Designing a nanobody against ribosomal protein uL24

Our target is uL24, a protein of the large ribosomal subunit, from Malacoplasma.

Target sequence: MQRLKKGDKVRVISGSEKGKEGIILQVFPELNTAQVEGVNVRKRHKKANQENQEGGIVDIAVPLNMSKLALIDNKAKGKTTRIKYGFDKNNKKVRISKISNSEIGSK

Starting nanobody: QVQLVESGGGLVQPGGSLRLSCAASGFTISNSFMIWVRQAPGKGPEWIAYIYGEIPENRDDSTKGRFTISRDNAKNTLYLQMTSLKPEDTALYYCARLSTGPGPRVYRGPGTQVTVSS

Folding the sequences together gives this model.
């Protein structure tokens, strides 16, 4: 089971982007990387083509190593947390914050 | 069908150079997020460089200035030019396309082995 998933709120804990926060847009498990909204954003020139009719300068959140990311626990006033795994009432494996003991992603 | 096939690896002495090729079929590399990755035995994958749009970027500090990603759009082929090779560059090198859509997220080839040894 992946530690970090699309939709998680995370904080960058090391490197040049340290301290930035954002929502995971995409996870690349094969590369141990994730795209985070507003983090590691670079401008790139793209040519217009059949798949992208608007060329020019675009912004892209370049994926970063997930070891540089910590999960933010909304129920712990936005503190970063480590996780443990448990099961919900439907016997489905879920992620649980070690700080709040709440399931990650529950309200 | 998306397919990536790497070539150009081999045995090379320290200080030497190699140019890796990655032939793509089933999609157009010029409008794709293309990367080179290496993986040494017993280690995790290491993202070396990417190209998206017109401007390449080497994201790995250990190879910065020595490795250059490029592409030839007419041949639909991605390249990695490697110079000043060191024994620690020994790894399986593969290219990949990253997708942010609902389909497969990483399309990669089988890779080409680079061995740097005296």
């Amino acid at each position: 089971m992946q530690r970090l998933k699309k939709g998680d709120k995370v904080r960058v804990i090391s490197g040049s982007e340290k301290g930035k926060e954002g929502i995971i847009l995409q996870v690349f498990p094969e590369l141990n990387t994730a795209q985070v909204e507003g983090v590691n954003v670079r401008k790139r020139h793209k040519k217009a083509n059949q798949e992208n009719q608007e060329g020019g300068i675009v912004d892209i959140a370049v994926p970063l190593n997930m070891s540089k990311l910590a999960l933010i626990d909304n129920k712990a006033k936005g503190k970063t947390t480590r996780i443990k795994y448990g099961f919900d009432k439907n016997n489905k494996k879920v992620r649980i914050s070690k700080i709040s003991n709440s399931e990650i992603g529950s309200k | 069908q998306v397919q990536l096939v790497e070539s150009g690896g081999g045995l090379v002495q320290p200080g030497g150079s190699l140019r890796l090729s990655c032939a793509a079929s089933g999609f157009t590399i010029s409008n794709s997020f293309m990367i080179w990755v290496r993986q040494a035995p017993g280690k995790g994958p290491e993202w070396i460089a990417y190209i998206y749009g017109e401007i390449p970027e080497n994201r790995d500090d250990s190879t910065k200035g020595r490795f250059t990603i490029s592409r030839d759009n007419a041949k639909n082929t991605l390249y990695l030019q490697m110079t000043s090779l060191k024994p620690e560059d020994t790894a399986l090198y593969y290219c990949a396309r990253l997708s942010t859509g609902p389909g497969p997220r990483v399309y990669r080839g089988p890779g080409t082995q680079v061995t740097v040894s005296s």

The site spans strands and loops of the target and a short stretch of helix. It mixes hydrophobic residues (Phe28, Leu31, Ile60, Val62, Pro63) with polar ones (Gln26, Gln35, His45, Asn49) and basic ones (Arg42, Arg44, Lys46).

Every structure and outcome here comes from computation, and none from measurement. Numbering runs sequentially along each chain, without an antibody scheme. Mutations are always in the binder, and each mutant is compared with the parent sequence, the best design so far. We begin from a nanobody that cannot be placed reliably on the target.

Problem: Does the mutant with Tyr52 to Phe and Arg105 to Phe show enhanced predicted affinity over the parent sequence?

Solution: No, predicted affinity is diminished. CDR2 loses a hydroxyl and CDR3 a positive charge, but neither design has a dependable pose, so contacts cannot tell us why.

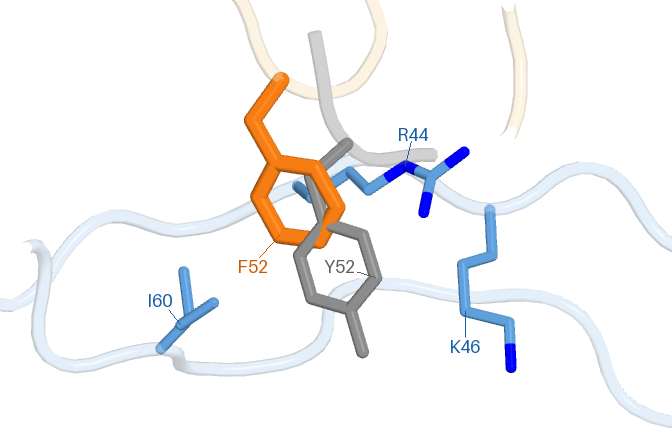
Tyr52 to Phe with target Arg44, Lys46 and Ile60; close-ups show old side chains gray, new ones orange and target residues blue. In every panel, a dashed line is a polar contact in that particular model; the text goes by what most predictions agree on, which may be fewer bonds.

Problem: Would we regret ordering Leu98 to Glu with Val106 to Ile?

Solution: Probably; predicted binding gets worse. CDR3 trades one hydrophobic side chain for an acid and enlarges another. With the placement still uncertain, the cause stays open.

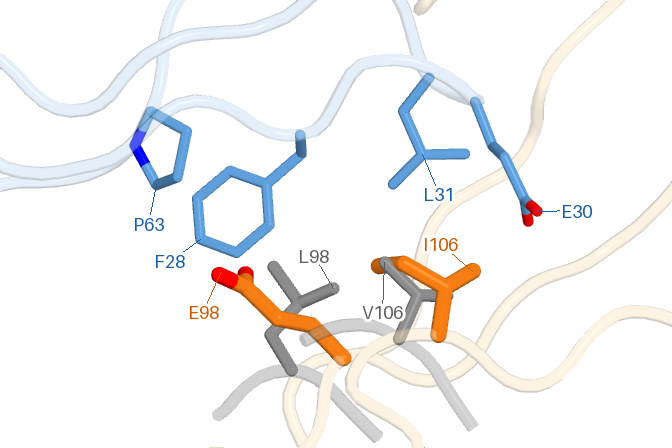
Val106 to Ile and Leu98 to Glu, with target Phe28, Glu30, Leu31 and Pro63.

Problem: Do Asn31 to Asp, Glu54 to Asp, Ile55 to Leu and Ser99 to Gly strengthen modelled binding?

Solution: No, modelled binding stays about the same, and we keep the starting sequence. A pose does emerge: Asp54 lies against target His45, Leu55 rests on target Arg44, and the Gly99 backbone hydrogen-bonds to target Gln26. Asp31 finds no lasting partner. Plausible contacts alone do not guarantee a better design.

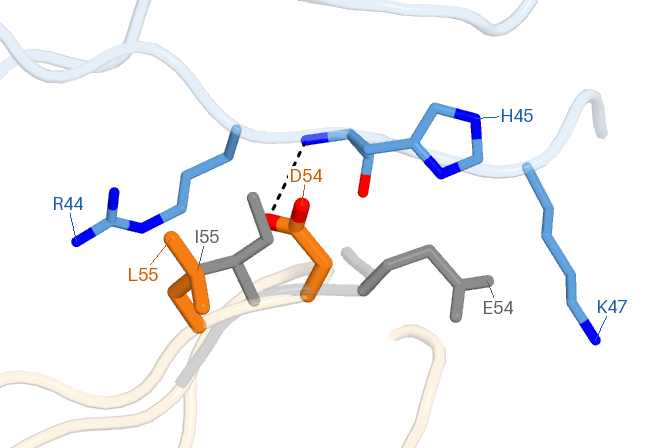
Glu54 to Asp and Ile55 to Leu, with target Arg44, His45 and Lys47.

Problem: Should we consider Tyr52 to Arg with Pro104 to Phe a downgrade from the parent sequence?

Solution: Yes, a predicted downgrade. An added positive charge may suit this basic site poorly, but there is no reliable pose against which to check that idea.

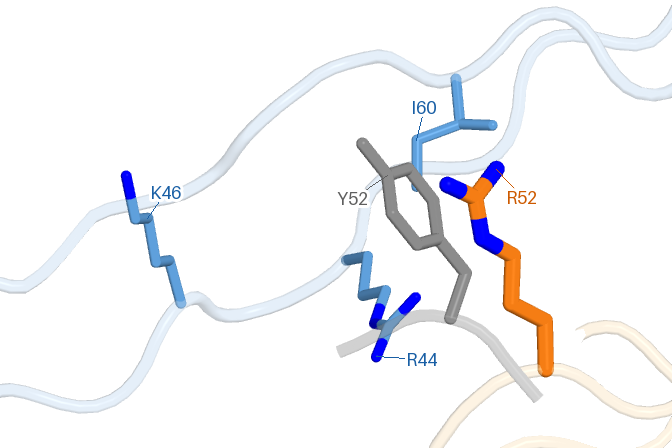
Tyr52 to Arg, with target Arg44, Lys46 and Ile60.

Problem: Is predicted binding lower or higher after Glu54 to Asp and Thr100 to Ile?

Solution: Far higher in the prediction, and this mutant becomes the parent sequence. The previously unplaced binder now has a defined pose. In CDR2, Asp54 sits against target His45 and hydrogen-bonds to its backbone. In CDR3, Ile100 presses against target Phe28 and Gln35, plausibly offering more nonpolar surface than threonine can. Asp54 has already appeared without a gain, which points toward Ile100, though neither mutation is tested alone.

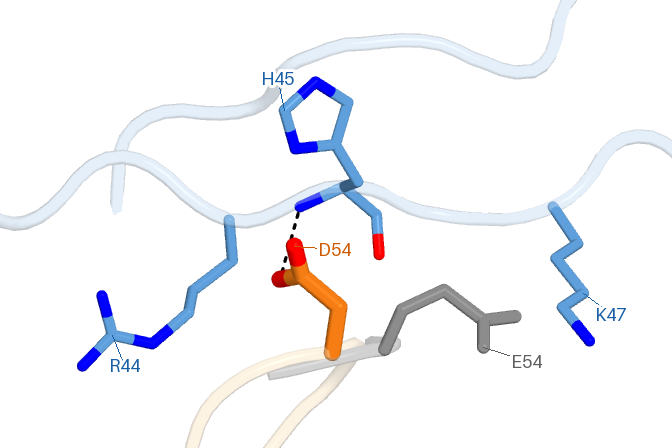
Glu54 to Asp, with target Arg44, His45 and Lys47.

Problem: Is computed binding impaired by Gly101 to Tyr and Pro104 to Gly?

Solution: Yes, computed binding is impaired. Pro104 in CDR3 rests on target Gln26 and Phe28, whereas glycine offers a backbone hydrogen bond to Gln26. Tyr101 only grazes target Gln26, much as glycine does, and brushes target Lys46. Contacts form elsewhere, but binder Asp54 loses its bond to the target His45 backbone, and the losses may outweigh the gains.

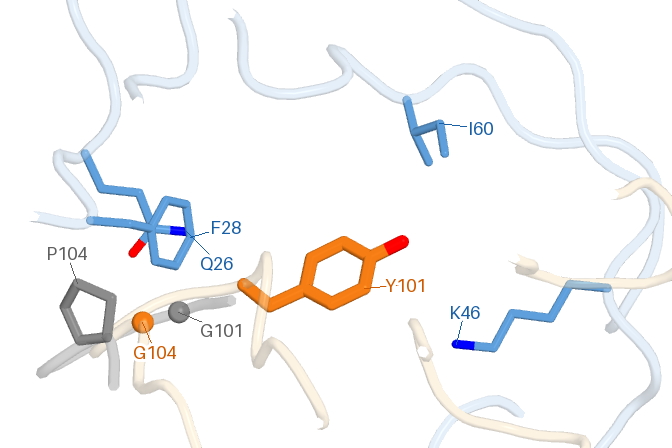
Pro104 to Gly and Gly101 to Tyr, with target Gln26, Phe28, Lys46 and Ile60.

Problem: Do Asp54 to Glu, Arg59 to Tyr, Ile100 to Val and Val106 to Ile give enhanced predicted affinity?

Solution: No, predicted affinity is greatly diminished, and the pose becomes uncertain. In the parent sequence, Arg59 hydrogen-bonds to the backbone of target Pro63, and Val106 fits against target Phe28, Glu30 and Leu31. Asp54 and Ile100 are in contact too, so even conservative swaps may disturb a close fit, though we cannot apportion blame.

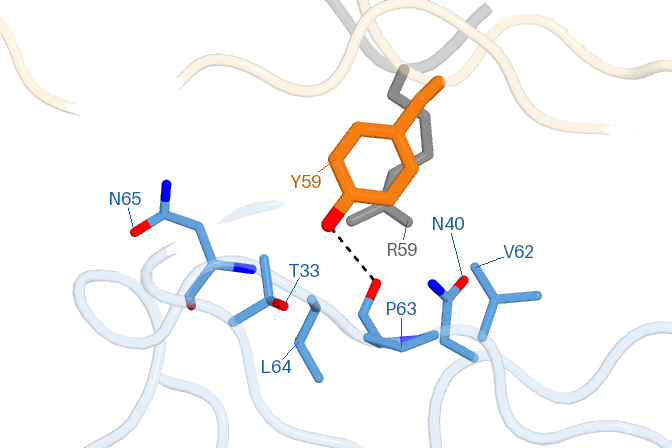
Arg59 to Tyr, with target Thr33, Asn40, Val62, Pro63, Leu64 and Asn65.

Problem: Would we regret ordering Tyr52 to Trp, Gly53 to Thr, Asp54 to Ile and Glu57 to Leu?

Solution: Probably; predicted binding gets much worse, with no trustworthy pose. In the parent sequence, Tyr52 leans on target Ile60, Gly53 and Asp54 adjoin target His45, and Glu57 forms salt bridges with target Arg42 and Arg44. Replacing both acids with hydrocarbon probably spoils the match between CDR2 and this basic strand.

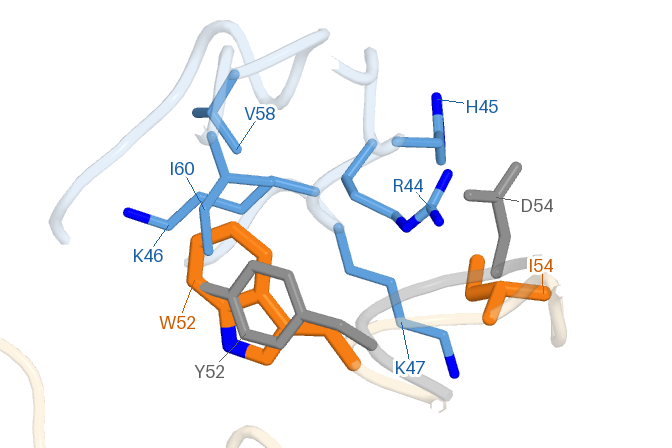
Tyr52 to Trp and Asp54 to Ile, with target Arg44, His45, Lys46, Lys47, Val58 and Ile60.

Problem: Do Tyr50 to Val, Ile55 to Asp, Arg59 to Tyr and Ile100 to Gln strengthen modelled binding?

Solution: No, modelled binding gets weaker. Tyr50 hydrogen-bonds to target Arg44 and lies against it and Val62, while valine scarcely reaches Val62. Asp55 and Gln100 keep only glancing contacts, and Tyr59 loses the bond to target Pro63. The binder shifts, and its new contacts, including those with target Asn40 and Asn65, apparently do not compensate.

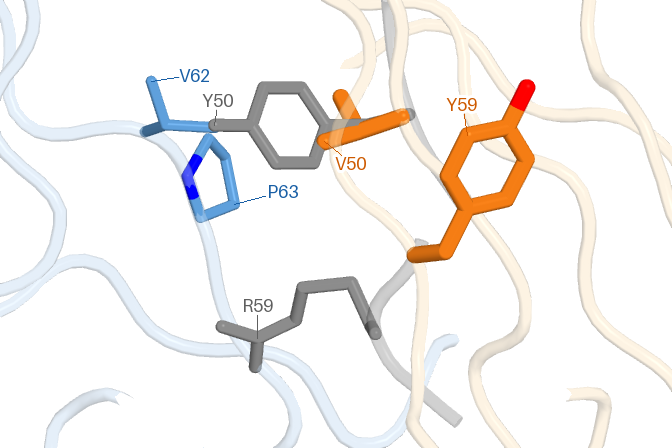
Tyr50 to Val and Arg59 to Tyr, with target Val62 and Pro63 and the old binder superposed on the new pose.

Problem: Is the mutant with Tyr52 to Gln, Asp54 to Gln, Leu98 to Trp and Ile100 to Thr a downgrade?

Solution: Yes, a large predicted downgrade, without a settled pose. Leu98 nestles against target Phe28 and Leu31, where tryptophan may be too bulky. The other mutations replace side chains that meet target Ile60, His45 and Gln35, so several causes are possible.

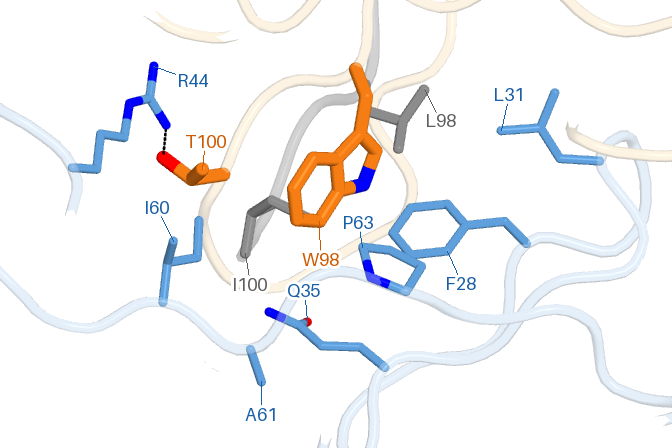
Leu98 to Trp and Ile100 to Thr, with target Phe28, Leu31, Gln35, Arg44, Ile60, Ala61 and Pro63.

Problem: Is predicted binding lower or higher after Ile55 to Leu, Ser99 to Gly, Gly101 to Tyr and Pro104 to Gly?

Solution: Predicted binding is higher, and all four mutations carry forward. Leu55 keeps isoleucine's packing and backbone hydrogen bond with target Arg44. Positions 99 and 101 go from skimming target Gln26 to bonding with it through their backbones, while Gly104 gives up proline's packing. Binder Ile100 gains a backbone bond to target Gln35 and binder Tyr52 meets target Arg44, although binder Arg59 now approaches the similarly charged target Arg42.

Recall that Tyr101 and Gly104 fare worse as a pair. Adding Leu55 and Gly99 reverses that, perhaps because another glycine lets CDR3 turn its backbone toward the target.

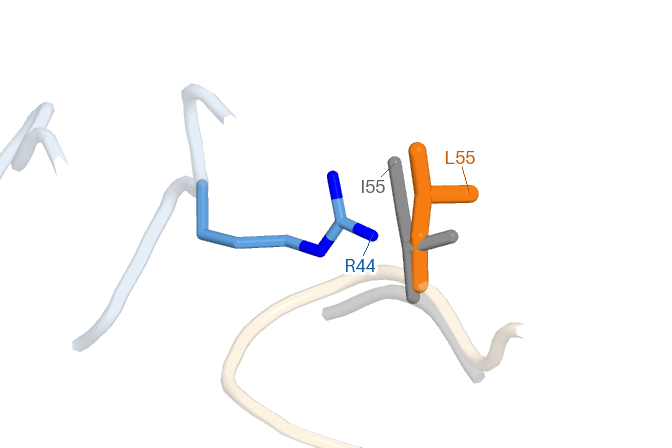
Ile55 to Leu, with target Arg44.

Problem: Is computed binding impaired by Phe33 to Leu, Asp54 to Gln, Arg59 to Gln and Arg97 to Asn?

Solution: Yes, computed binding is severely impaired, and no clear pose remains. Removing Arg59 should ease repulsion from target Arg42, and Arg97 has no regular target partner. The likelier costs are the Phe33 ring against target Ile60 and the Asp54 hydrogen bonds with target His45, though neither is isolated.

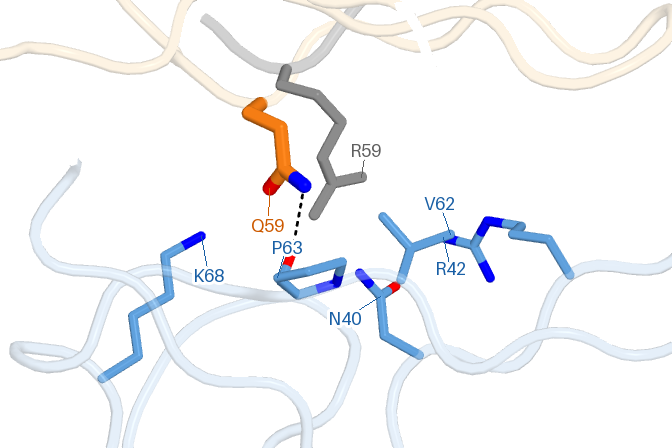
Arg59 to Gln, with target Asn40, Arg42, Val62, Pro63 and Lys68.

Problem: Does the mutant with Thr28 to Tyr and Leu55 to Gln show enhanced predicted affinity?

Solution: No, predicted affinity is comparable, and the parent sequence stays. Binder position 28, in CDR1, gains only a fleeting touch on target Glu51. Gln55 preserves the packing and backbone bond with target Arg44, suggesting that this contact does not require leucine.

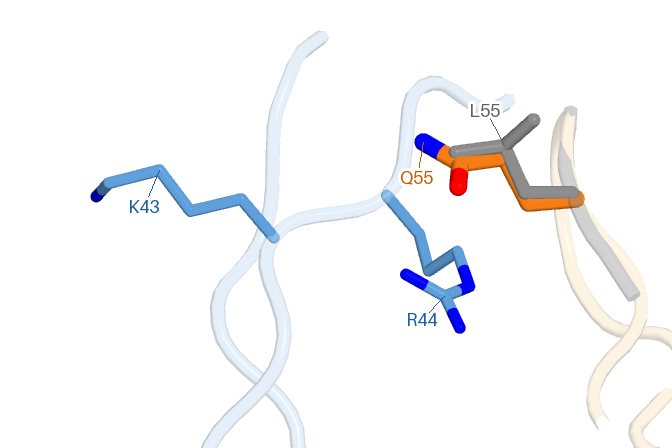
Leu55 to Gln, with target Lys43 and Arg44.

Problem: Would we regret ordering Tyr50 to Asn with Tyr101 to Phe?

Solution: Probably; binding is expected to worsen. The shorter Asn50 loses tyrosine's hold on target Arg44 and Val62. Phe101 exchanges a backbone bond to target Gln26 for contact with target Ile60. Binder Phe33 leaves that isoleucine and binder Asp54 loses its bonds to the target His45 backbone, so the damage seems to spread.

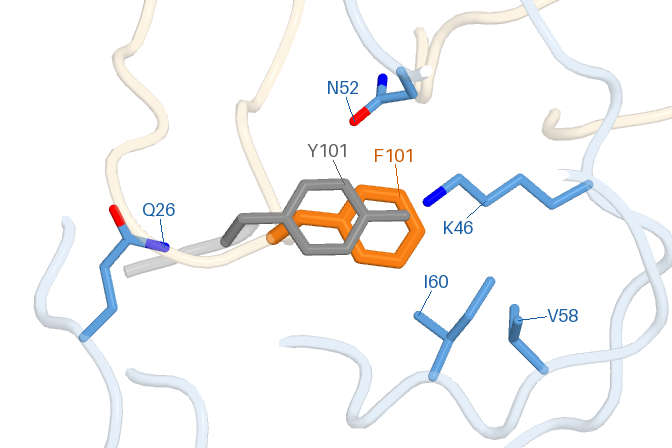
Tyr101 to Phe, with target Gln26, Lys46, Asn52, Val58 and Ile60.

Problem: Do Leu98 to Val and Ile100 to Val strengthen modelled binding?

Solution: No, modelled binding gets weaker. Val98 still reaches target Phe28 but no longer Leu31. Val100 contacts target Gln35, Ile60 and Pro63, yet loses its backbone bond to Gln35. Despite new packing elsewhere, binder Val37 parts from target Leu31 and binder Asp54 from the target His45 backbone. The larger side chains may seat the whole interface better.

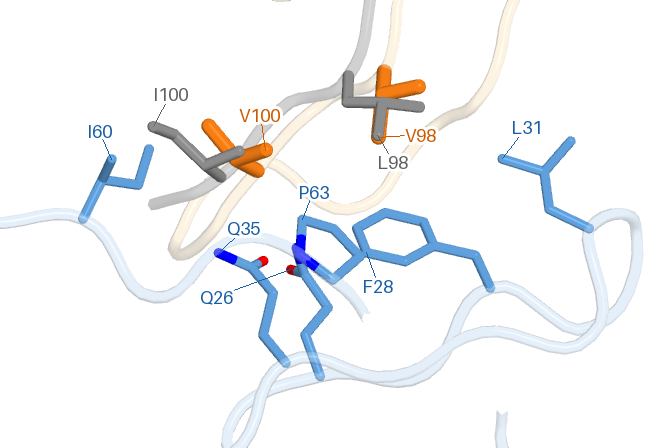
Ile100 to Val and Leu98 to Val, with target Gln26, Phe28, Leu31, Gln35, Ile60 and Pro63.

Problem: Should Tyr52 to Trp with Glu57 to Trp count as a downgrade?

Solution: Yes, a steep predicted downgrade. Trp52 still covers target Arg44 and Ile60 but lacks tyrosine's hydrogen bond to target Lys46. Trp57 merely brushes target Arg42, where glutamate pairs with both Arg42 and Arg44. The pose moves and other CDR2 hydrogen bonds break, consistent with the loss of polar anchors, added bulk, or both.

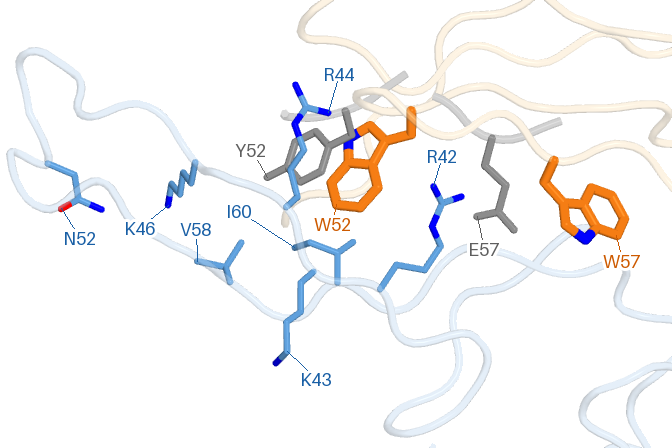
Tyr52 to Trp and Glu57 to Trp, with target Arg42, Lys43, Arg44, Lys46, Asn52, Val58 and Ile60.

Problem: Is predicted binding lower or higher after Asn31 to Asp and Pro102 to Asp?

Solution: Higher, by prediction, and both mutations are kept. In CDR1, Asn31 only skims target Lys46 and Asn49, whereas Asp31 hydrogen-bonds to Asn49. Asp102 gives up proline's faint contact with target Gln26. Binder Gly99 and Ile100 lose their backbone bonds to the target, and binder Ile35 leaves target Leu31, so contacts explain the gain only partly. Extra negative charge near a basic surface may help.

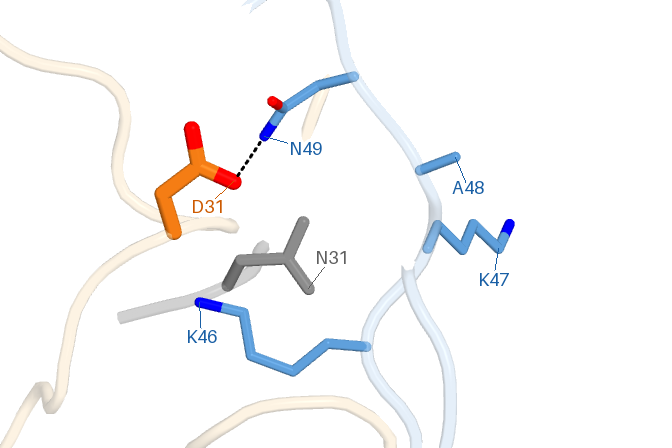
Asn31 to Asp, with target Lys46, Lys47, Ala48 and Asn49.

This mutant is the best design overall: QVQLVESGGGLVQPGGSLRLSCAASGFTISDSFMIWVRQAPGKGPEWIAYIYGDLPENRDDSTKGRFTISRDNAKNTLYLQMTSLKPEDTALYYCARLGIYDGGRVYRGPGTQVTVSS

It carries Asn31 to Asp, Glu54 to Asp, Ile55 to Leu, Ser99 to Gly, Thr100 to Ile, Gly101 to Tyr, Pro102 to Asp and Pro104 to Gly. Its predicted binding is far better than that of the starting nanobody, though confidence in the modelled interface is only moderate.

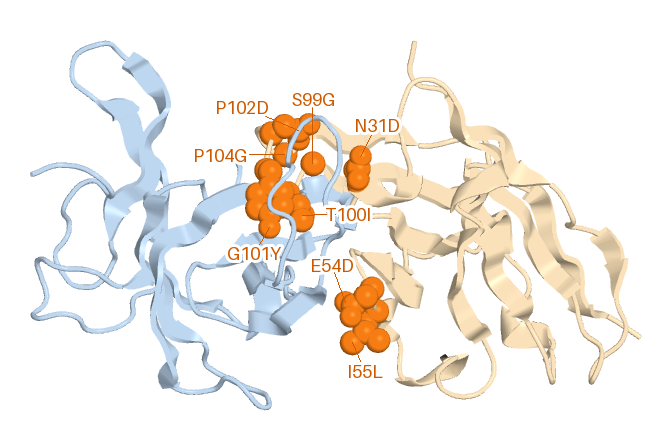
The final complex, with the target pale blue, the binder pale orange and side chains that differ from the start as orange spheres.

What, then, does this target want? Along its basic strand, the predictions favor an acidic, tyrosine-bearing CDR2: a short Asp54 at target His45, Glu57 paired with target Arg42 and Arg44, and Tyr50 and Tyr52 supplying ring packing and hydrogen bonds to target Arg44 and Lys46. Binder position 55 is more forgiving, keeping its contacts as Ile, Leu or Gln.

On the hydrophobic surface, they favor well-fitted nonpolar side chains: binder Leu98 and Val106 at target Phe28, and binder Phe33 and Ile100 at target Ile60, with framework Val37 and Trp47 covering target Leu31 and Pro63. They also favor a CDR3 backbone able to reach target Gln26, and the pair of aspartates at binder positions 31 and 102.

The predictions argue against replacing the binder's Asp54 or Glu57, shrinking its Tyr50, exchanging its Tyr52, or resizing its Leu98 and Ile100 or making them polar. Because every mutant combines mutations, each of these preferences remains an inference.